# Fitting a helical minibinder to a DUF1905 domain

The surface our binder covers runs across a set of strands, over their neighboring loops and onto several helices, mixing aromatic, aliphatic and charged side chains. It belongs to a DUF1905 domain-containing protein from the Bacteroidota/Chlorobiota group. Every structure and outcome here comes from computation, with no binding measured.

The target: MVDFTCTIKKFGQQGEKTGWTYIEVPEAIASELLPGNKKSFRVKGFLDNYSFASFALIPIGGGDFILPINGSVRKILGKGKGATLQVKMEVDTTPVTLSPELIQCLSDEPSALAYFNKLPGSHQKYYSRWVESAKTVETKAKRIAQTVTACARGQHYGEMMRSLKEEKNKLGK

The starting binder, with 65 residues and three helices: QDYFDFELMTKEEIIEAFKFLYKETKKRLPDLDDDEISDIVQEIIIRYVEDGGENIEEYFDEYVN

The predicted pose of the binder on its target:
């Protein structure tokens, strides 16, 4: 497990409206995780006290990577551009298997299961990963229900995520 | 063509790819706020990179159509 301190960055100059927040993982640190690798891979660990799993490192050339930090993680951290972040992480080698609980719940809704089974494996993986990334049993159950509903409506993962964001905006007004 | 080989791109080139996708996503989904648009673009890029860098339009269309 690597342990380092970094500064949260955001692409902001001429594209200041793009709010892409990230941290850099220099080649020296990435090499300790996975020597000689220049392809995207997943990590798990801690950002300060926030526990995470299955976060993607995106290559940026020269053996360097970035770790994107999305809106919900930023909200939990209470930190933004320029803030210091303590990072502890290691390669996440968890096998990509479908969530047993998700499959069980899909089986109770035949139309949702039928749609899910028609999806390419990579799309099935993103639904399953989102469900399993939940920090609590309550959130996991909610995400399973949302996935079953989306599949019953014939939605791909991206369509579900857009619909959830639109629904949140309506309620948050 | 509009493919991005993130393993060979500089940070500056990746920033420009993000900005491009952000603008296109905002056009399609103007009612979402800036953070929501950024989260969508981030997911598109991650999925595209992990699936081997083929047909980014497929992932983009999934979120905006």
């Amino acid at each position: 497990m690597v342990d380092f301190t970094c500064t949260i960055k955001k692409f902001g100059q001429q594209g200041e409206k793009t709010g892409w927040t990230y941290i850099e993982v220099p080649e020296a640190i990435a090499s300790e995780l996975l020597p000689g690798n220049k392809k995207s891979f997943r990590v798990k660990g801690f950002l300060d006290n926030y526990s995470f799993a299955s976060f993607a490192l995106i290559p940026i050339g020269g053996g360097d990577f970035i770790l994107p930090i999305n809106g919900s993680v930023r909200k939990i951290l209470g930190k933004g551009k320029g803030a210091t972040l303590q990072v502890k992480m290691e390669v996440d080698t968890t096998p990509v298997t479908l969530s047993p609980e998700l499959i069980q719940c899909l089986s109770d809704e035949p139309s949702a299961l039928a749609y899910f089974n028609k999806l390419p494996g990579s799309h099935q993986k993103y639904y399953s990963r989102w469900v399993e990334s939940a920090k609590t049993v309550e959130t996991k159950a909610k995400r399973i229900a949302q996935t079953v509903t989306a599949c019953a409506r014939g939605q791909h993962y991206g369509e579900m995520m857009r619909s959830l964001k639109e629904e949140k905006n309506k309620l948050g007004k | 063509q509009d493919y991005f080989d993130f393993e060979l791109m500089t940070k500056e080139e990746i920033i420009e790819a993000f900005k491009f996708l952000y603008k296109e996503t905002k056009k399609r989904l103007p009612d979402l706020d800036d953070d929501e648009i950024s989260d969508i673009v981030q997911e598109i890029i991650i999925r595209y990179v992990e699936d081997g860098g083929e047909n980014i339009e497929e992932y983009f269309d999934e979120y905006v159509n």

Each step mutates the working design, the best binder so far, and is compared with it.

## 1. E58N

Is the E58N variant predicted to bind more strongly? The binder's Glu58, in helix 3, has no lasting contact with the target.

No, it is predicted to bind more weakly. Asn58 makes no steady contact either. Binder Leu29, Leu32 and Glu36 lose packing elsewhere, but the link to this mutation is unclear.

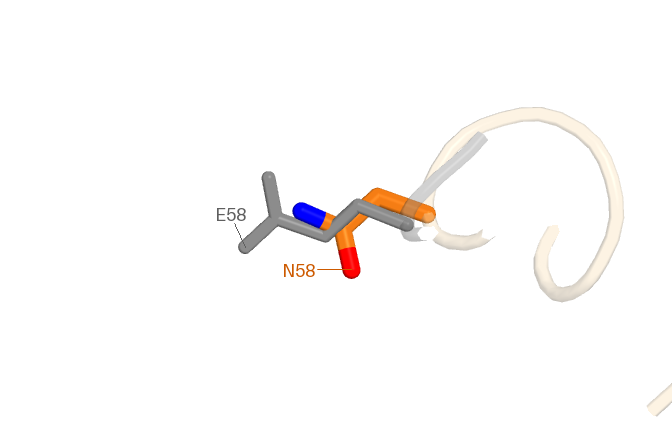
E58N, with the old side chain gray and the new one orange; target residues, blue in these close-ups, are too distant to appear. Each close-up shows one of several predicted models, with close polar atoms joined by dashes; the text follows the consensus of the predictions, so the two can differ.

## 2. Y22F

Should Y22F be avoided? The binder's Tyr22, in helix 1, rests against target Thr18.

Yes, predicted binding drops. Phe22 lies against target Gly19 instead, the binder shifts, and its Leu29 and Leu32 lose their contacts. The hydroxyl may help position the ring beside this loop.

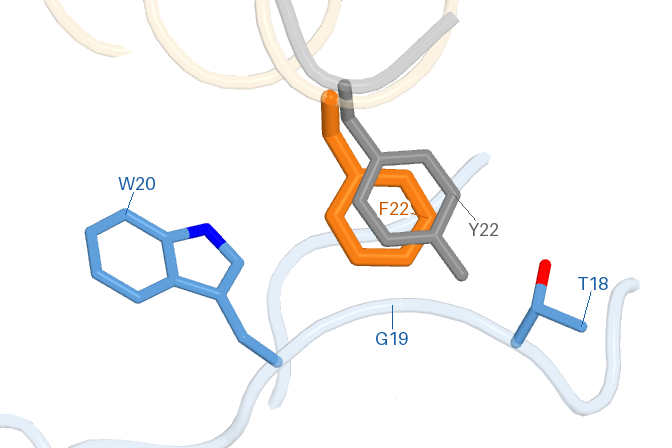
Y22F beside target Thr18, Gly19 and Trp20.

## 3. F18Y

Is it correct to say that F18Y outperforms the working design? The binder's Phe18, also in helix 1, touches target Thr18 and Trp20.

No, it is predicted to underperform. Tyr18 meets target Phe11, Gly19 and Trp20, while some distant contacts disappear. A hydroxyl may be costly among these greasy rings.

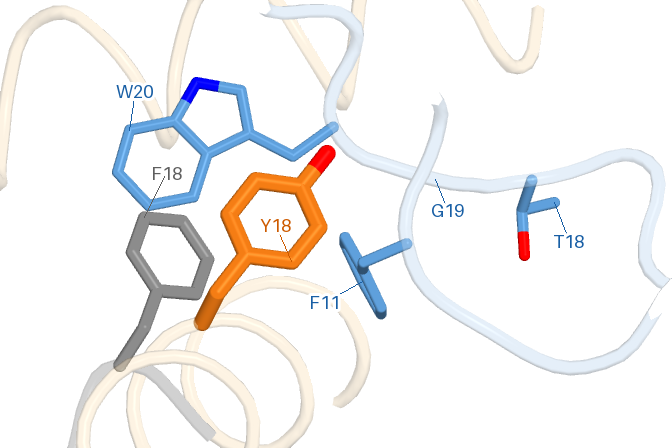
F18Y among target Phe11, Thr18, Gly19 and Trp20.

## 4. M9K + G52E + E58N

How does M9K + G52E + E58N compare with the working design? The binder's loop residue Met9 forms a backbone hydrogen bond with target Gly61. Gly52, in the loop after helix 2, and Glu58 have no steady partners.

It is predicted to bind better, and all three mutations are carried forward. Lys9 keeps the backbone bond, Asn58 stays free, and Glu52 forms a salt bridge with target Lys39. That charge pair is a plausible contributor, though this step alone cannot assign credit.

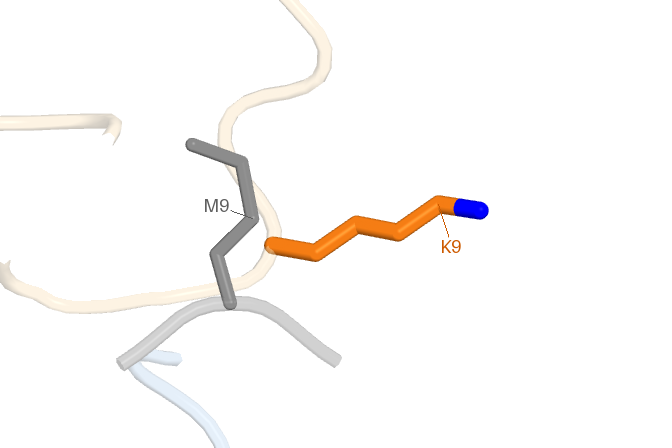
M9K, with no target residue near enough to draw.

## 5. E52A

Is the E52A variant expected to bind more strongly? The binder's Glu52 now packs against target Lys39 and pairs with its charge.

No, its computed binding is weaker. Ala52 has no steady partner, and binder Gln42 loses touch with target Asn70. A methyl group presumably cannot replace the acid's reach or charge.

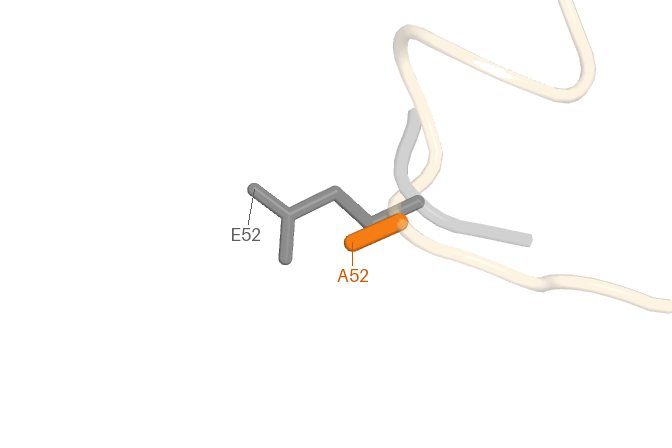
E52A, with no target residue close enough to show.

## 6. D39S

Should we steer clear of D39S? The binder's Asp39, in helix 2, hydrogen-bonds to the backbone of target Gly71.

Yes, modelled binding falls. Ser39 only grazes target Asn70 and Gly71. Gly71 lies at the start of a helix, where exposed backbone amides often welcome a carboxylate, and serine is probably too short to substitute.

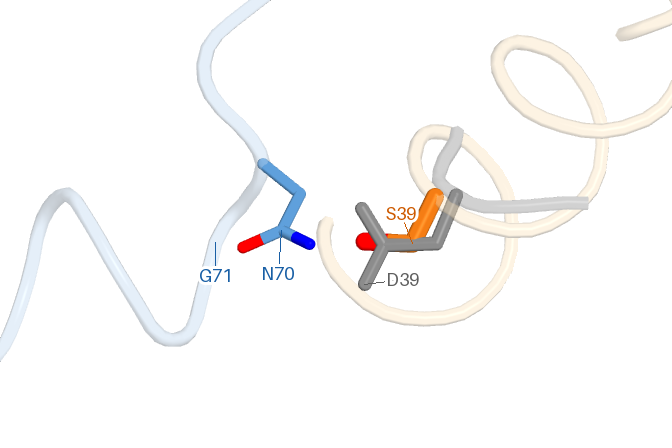
D39S next to target Asn70 and Gly71.

## 7. E52G

Does E52G outperform the working design? It replaces the binder's Glu52, partner of target Lys39, with the original glycine.

No, it is predicted to underperform badly. Gly52 makes no lasting contact. This reversal isolates Glu52 as an important part of step 4. Glycine loses the salt bridge, as alanine does, and may also loosen the loop.

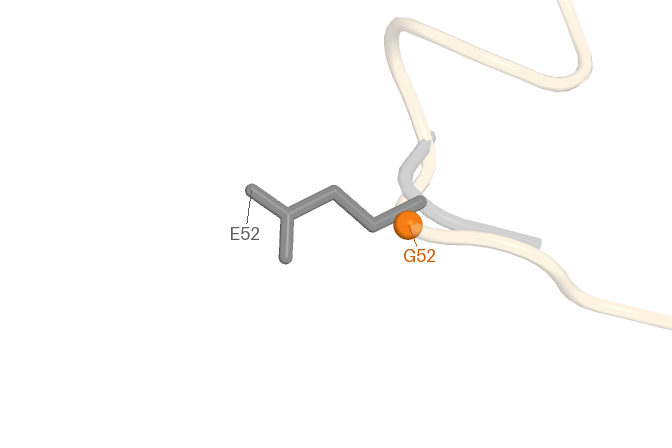
E52G, with no target residue within drawing range.

## 8. N65D

How does N65D affect the binder? Asn65, its last residue, leans on target Arg162.

It is expected to match the working design, which stays unchanged. Asp65 forms no steady contact despite its complementary charge, perhaps because a chain end is too mobile to hold a salt bridge.

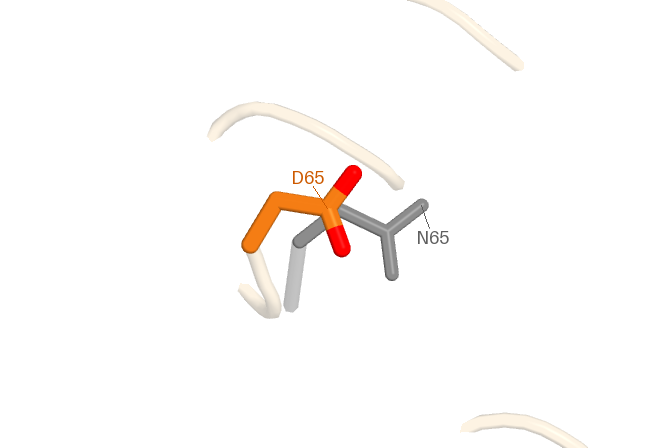
N65D, with no target residue near enough to appear.

## 9. L29F + D51Q + Y63Q

Is L29F + D51Q + Y63Q predicted to strengthen binding? The binder's loop residue Leu29 now has no steady partner, Asp51 in helix 2 brushes target Ser122 and Tyr126, and Tyr63 in helix 3 touches target Tyr157.

No, modelled binding is weaker. The binder shifts, Gln51 settles against Tyr126, and neither Phe29 nor Gln63 holds a contact. Losing aromatic packing at 63 could matter, but the effects cannot be separated.

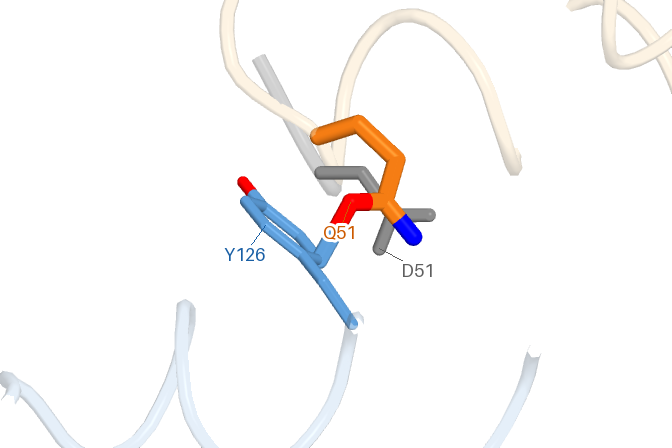
D51Q beside target Tyr126.

## 10. V49W

Should V49W be avoided? The binder's Val49, in helix 2, nestles against target Ile58 and Pro59.

Yes, predicted binding drops sharply. Trp49 touches target Ser40 and Pro59 but leaves Ile58. The binder moves, and helix 1 loses contacts with target Phe11 and Tyr22. The indole is probably too bulky for this spot.

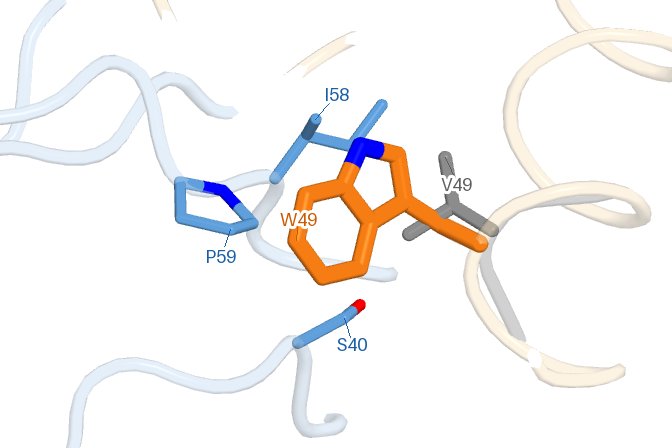
V49W with target Ser40, Ile58 and Pro59.

## 11. E62M

Is it fair to say that E62M outperforms the working design? The binder's Glu62, in helix 3, hydrogen-bonds to target His123.

Yes, it is predicted to do better, and it joins the working design. Met62 packs against target Tyr126, Arg129, Trp130 and Tyr157. A flexible, nonpolar side chain likely suits this aromatic patch better than a carboxylate, which is costly to bury.

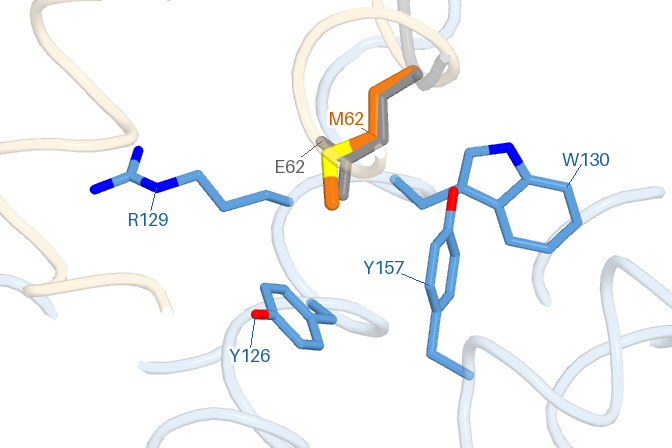
E62M among target Tyr126, Arg129, Trp130 and Tyr157.

## 12. I15V + I45V + E52R

What does I15V + I45V + E52R do to predicted binding? The binder's Ile15 (helix 1) touches target Phe11, Ile45 (helix 2) touches target Trp20, and Glu52 pairs with target Lys39.

The variant is expected to fall far below the working design. Both valines keep their partners, while Arg52 has none. Placing a positive charge near Lys39 is the likeliest cause, given steps 5 and 7, though the smaller valines may contribute.

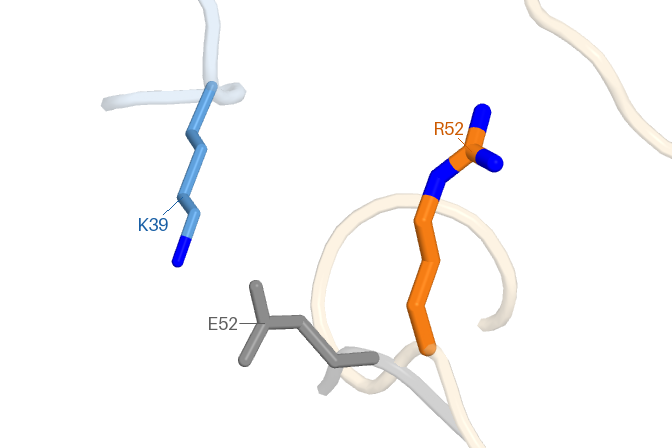
E52R near target Lys39.

## 13. R47D

Is the R47D variant predicted to bind more strongly? The binder's Arg47, in helix 2, lies against target Arg129 and near target Arg42.

Yes, its computed binding is stronger, and the mutation is kept. Asp47 touches target Ser122 and hydrogen-bonds to target Tyr126, while binder Asp51 gains contacts with target Pro120 and Ser122. Relieving repulsion between arginines probably lets the helix seat better.

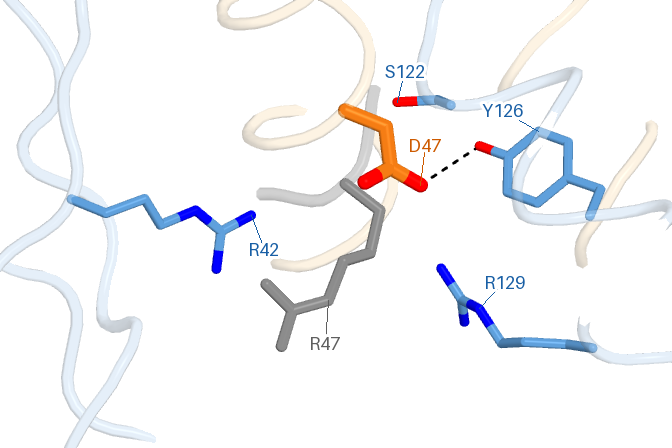
R47D with target Arg42, Ser122, Tyr126 and Arg129.

## 14. D61E

Is D61E one to avoid? The binder's Asp61, in helix 3, forms a salt bridge with target Arg162.

Not necessarily; the prediction is neutral, and Asp61 stays. Glu61 holds no steady contact, which suggests that this bridge contributes little.

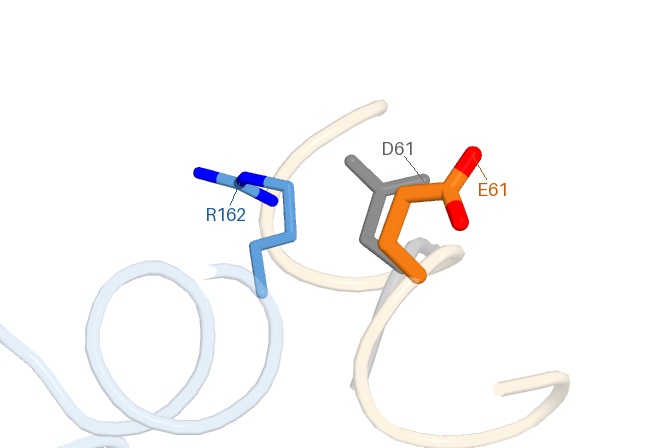
D61E near target Arg162.

## 15. E50D

Would it be accurate to say that E50D beats the working design? The binder's Glu50, in helix 2, makes a salt bridge with target Arg42.

No, predicted performance is on par, so Glu50 remains. Asp50 keeps the bridge and adds a hydrogen bond to target Ser40. Either acid seems able to reach the arginine.

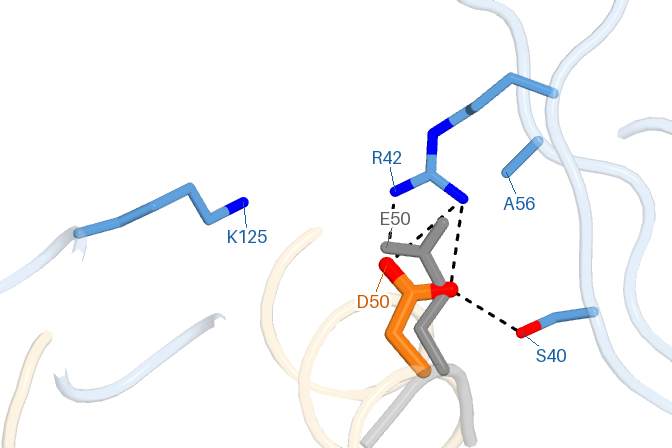
E50D with target Ser40, Arg42, Ala56 and Lys125.

## 16. E50Q + E52G + M62E

How does E50Q + E52G + M62E fare against the working design? The binder's Glu50 and Glu52 pair with target Arg42 and Lys39, and Met62 now touches target His123, Tyr126, Tyr157 and Gly158.

It is predicted to do far worse. Gln50 rests on target Arg42 and Ala56 without a salt bridge, Gly52 is unengaged, and Glu62 hydrogen-bonds to target Ser122 but leaves Tyr157. Earlier steps favor Glu52 and Met62, so their loss could explain the drop without implicating Gln50.

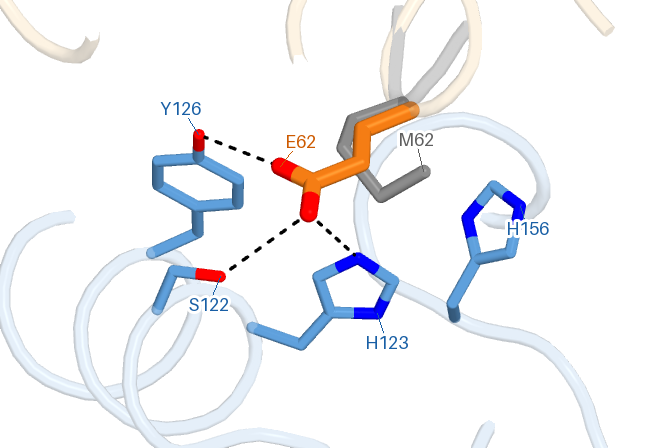
M62E with target Ser122, His123, Tyr126 and His156.

## 17. Q42V

Is Q42V expected to tighten binding? The binder's Gln42, in helix 2, hydrogen-bonds to target Trp20 and packs against it, Pro68 and Asn70.

No, it appears comparable in the model, and Gln42 is retained. Val42 still touches Trp20 and Pro68, so nonpolar packing may make up for the missing hydrogen bond.

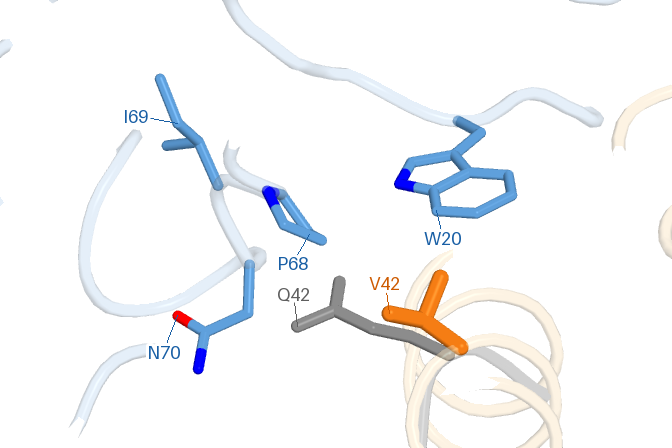
Q42V beside target Trp20, Pro68, Ile69 and Asn70.

## 18. N58E

Should N58E be avoided? The binder's Asn58 now just skims target His123 and His156.

Not necessarily; it is predicted to be neutral, and Asn58 stays. Glu58 touches both histidines and hydrogen-bonds to His156, without evident benefit. Asparagine did worse in step 1, so the preference here seems to depend on the rest of the design.

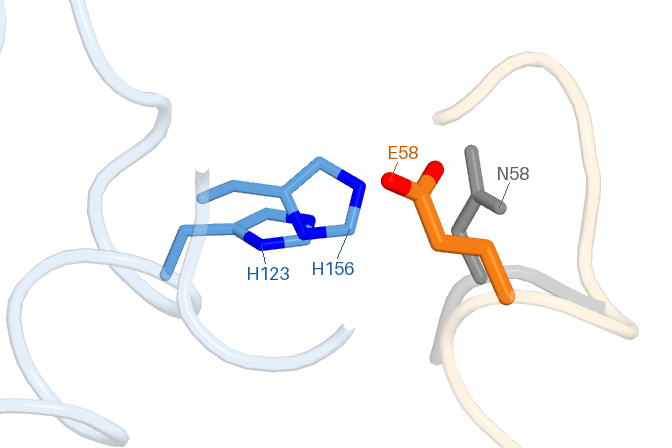
N58E next to target His123 and His156.

## What this target wants

The best design is the one from step 13, carrying M9K + R47D + G52E + E58N + E62M. It is predicted to bind far better than the start, with a confidently modelled interface.

Its sequence: QDYFDFELKTKEEIIEAFKFLYKETKKRLPDLDDDEISDIVQEIIIDYVEDEGENIENYFDMYVN

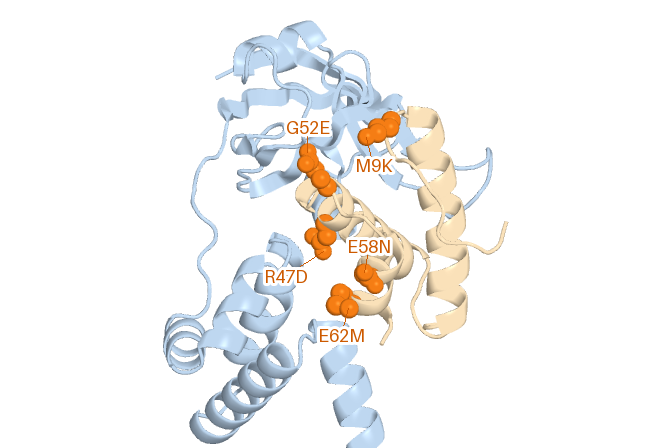
The final complex, with the target pale blue, the binder pale orange and the changed side chains as orange spheres.

The predictions favor a nonpolar center. Binder Ile14, Ile15, Phe18 and Ile45 cover target Phe11 and Trp20, while Ile46 and the compact Val49 meet the strand carrying Ile58. Tyr22 does better than phenylalanine beside the target's Thr18 loop, and Met62 does better than glutamate against the aromatic patch around target Tyr126 and Tyr157.

Around that center, they favor acids on the binder: Glu52 for target Lys39, Asp47 near target Tyr126 and the arginines, and Asp39 for the backbone of target Gly71. Either acid serves at 50, facing target Arg42. Binder positions 42, 61 and 65 tolerate the substitutions tried.

The models argue against tryptophan at 49, a hydroxyl on the ring at 18, serine at 39, arginine at 47, and giving up the glutamate at 52.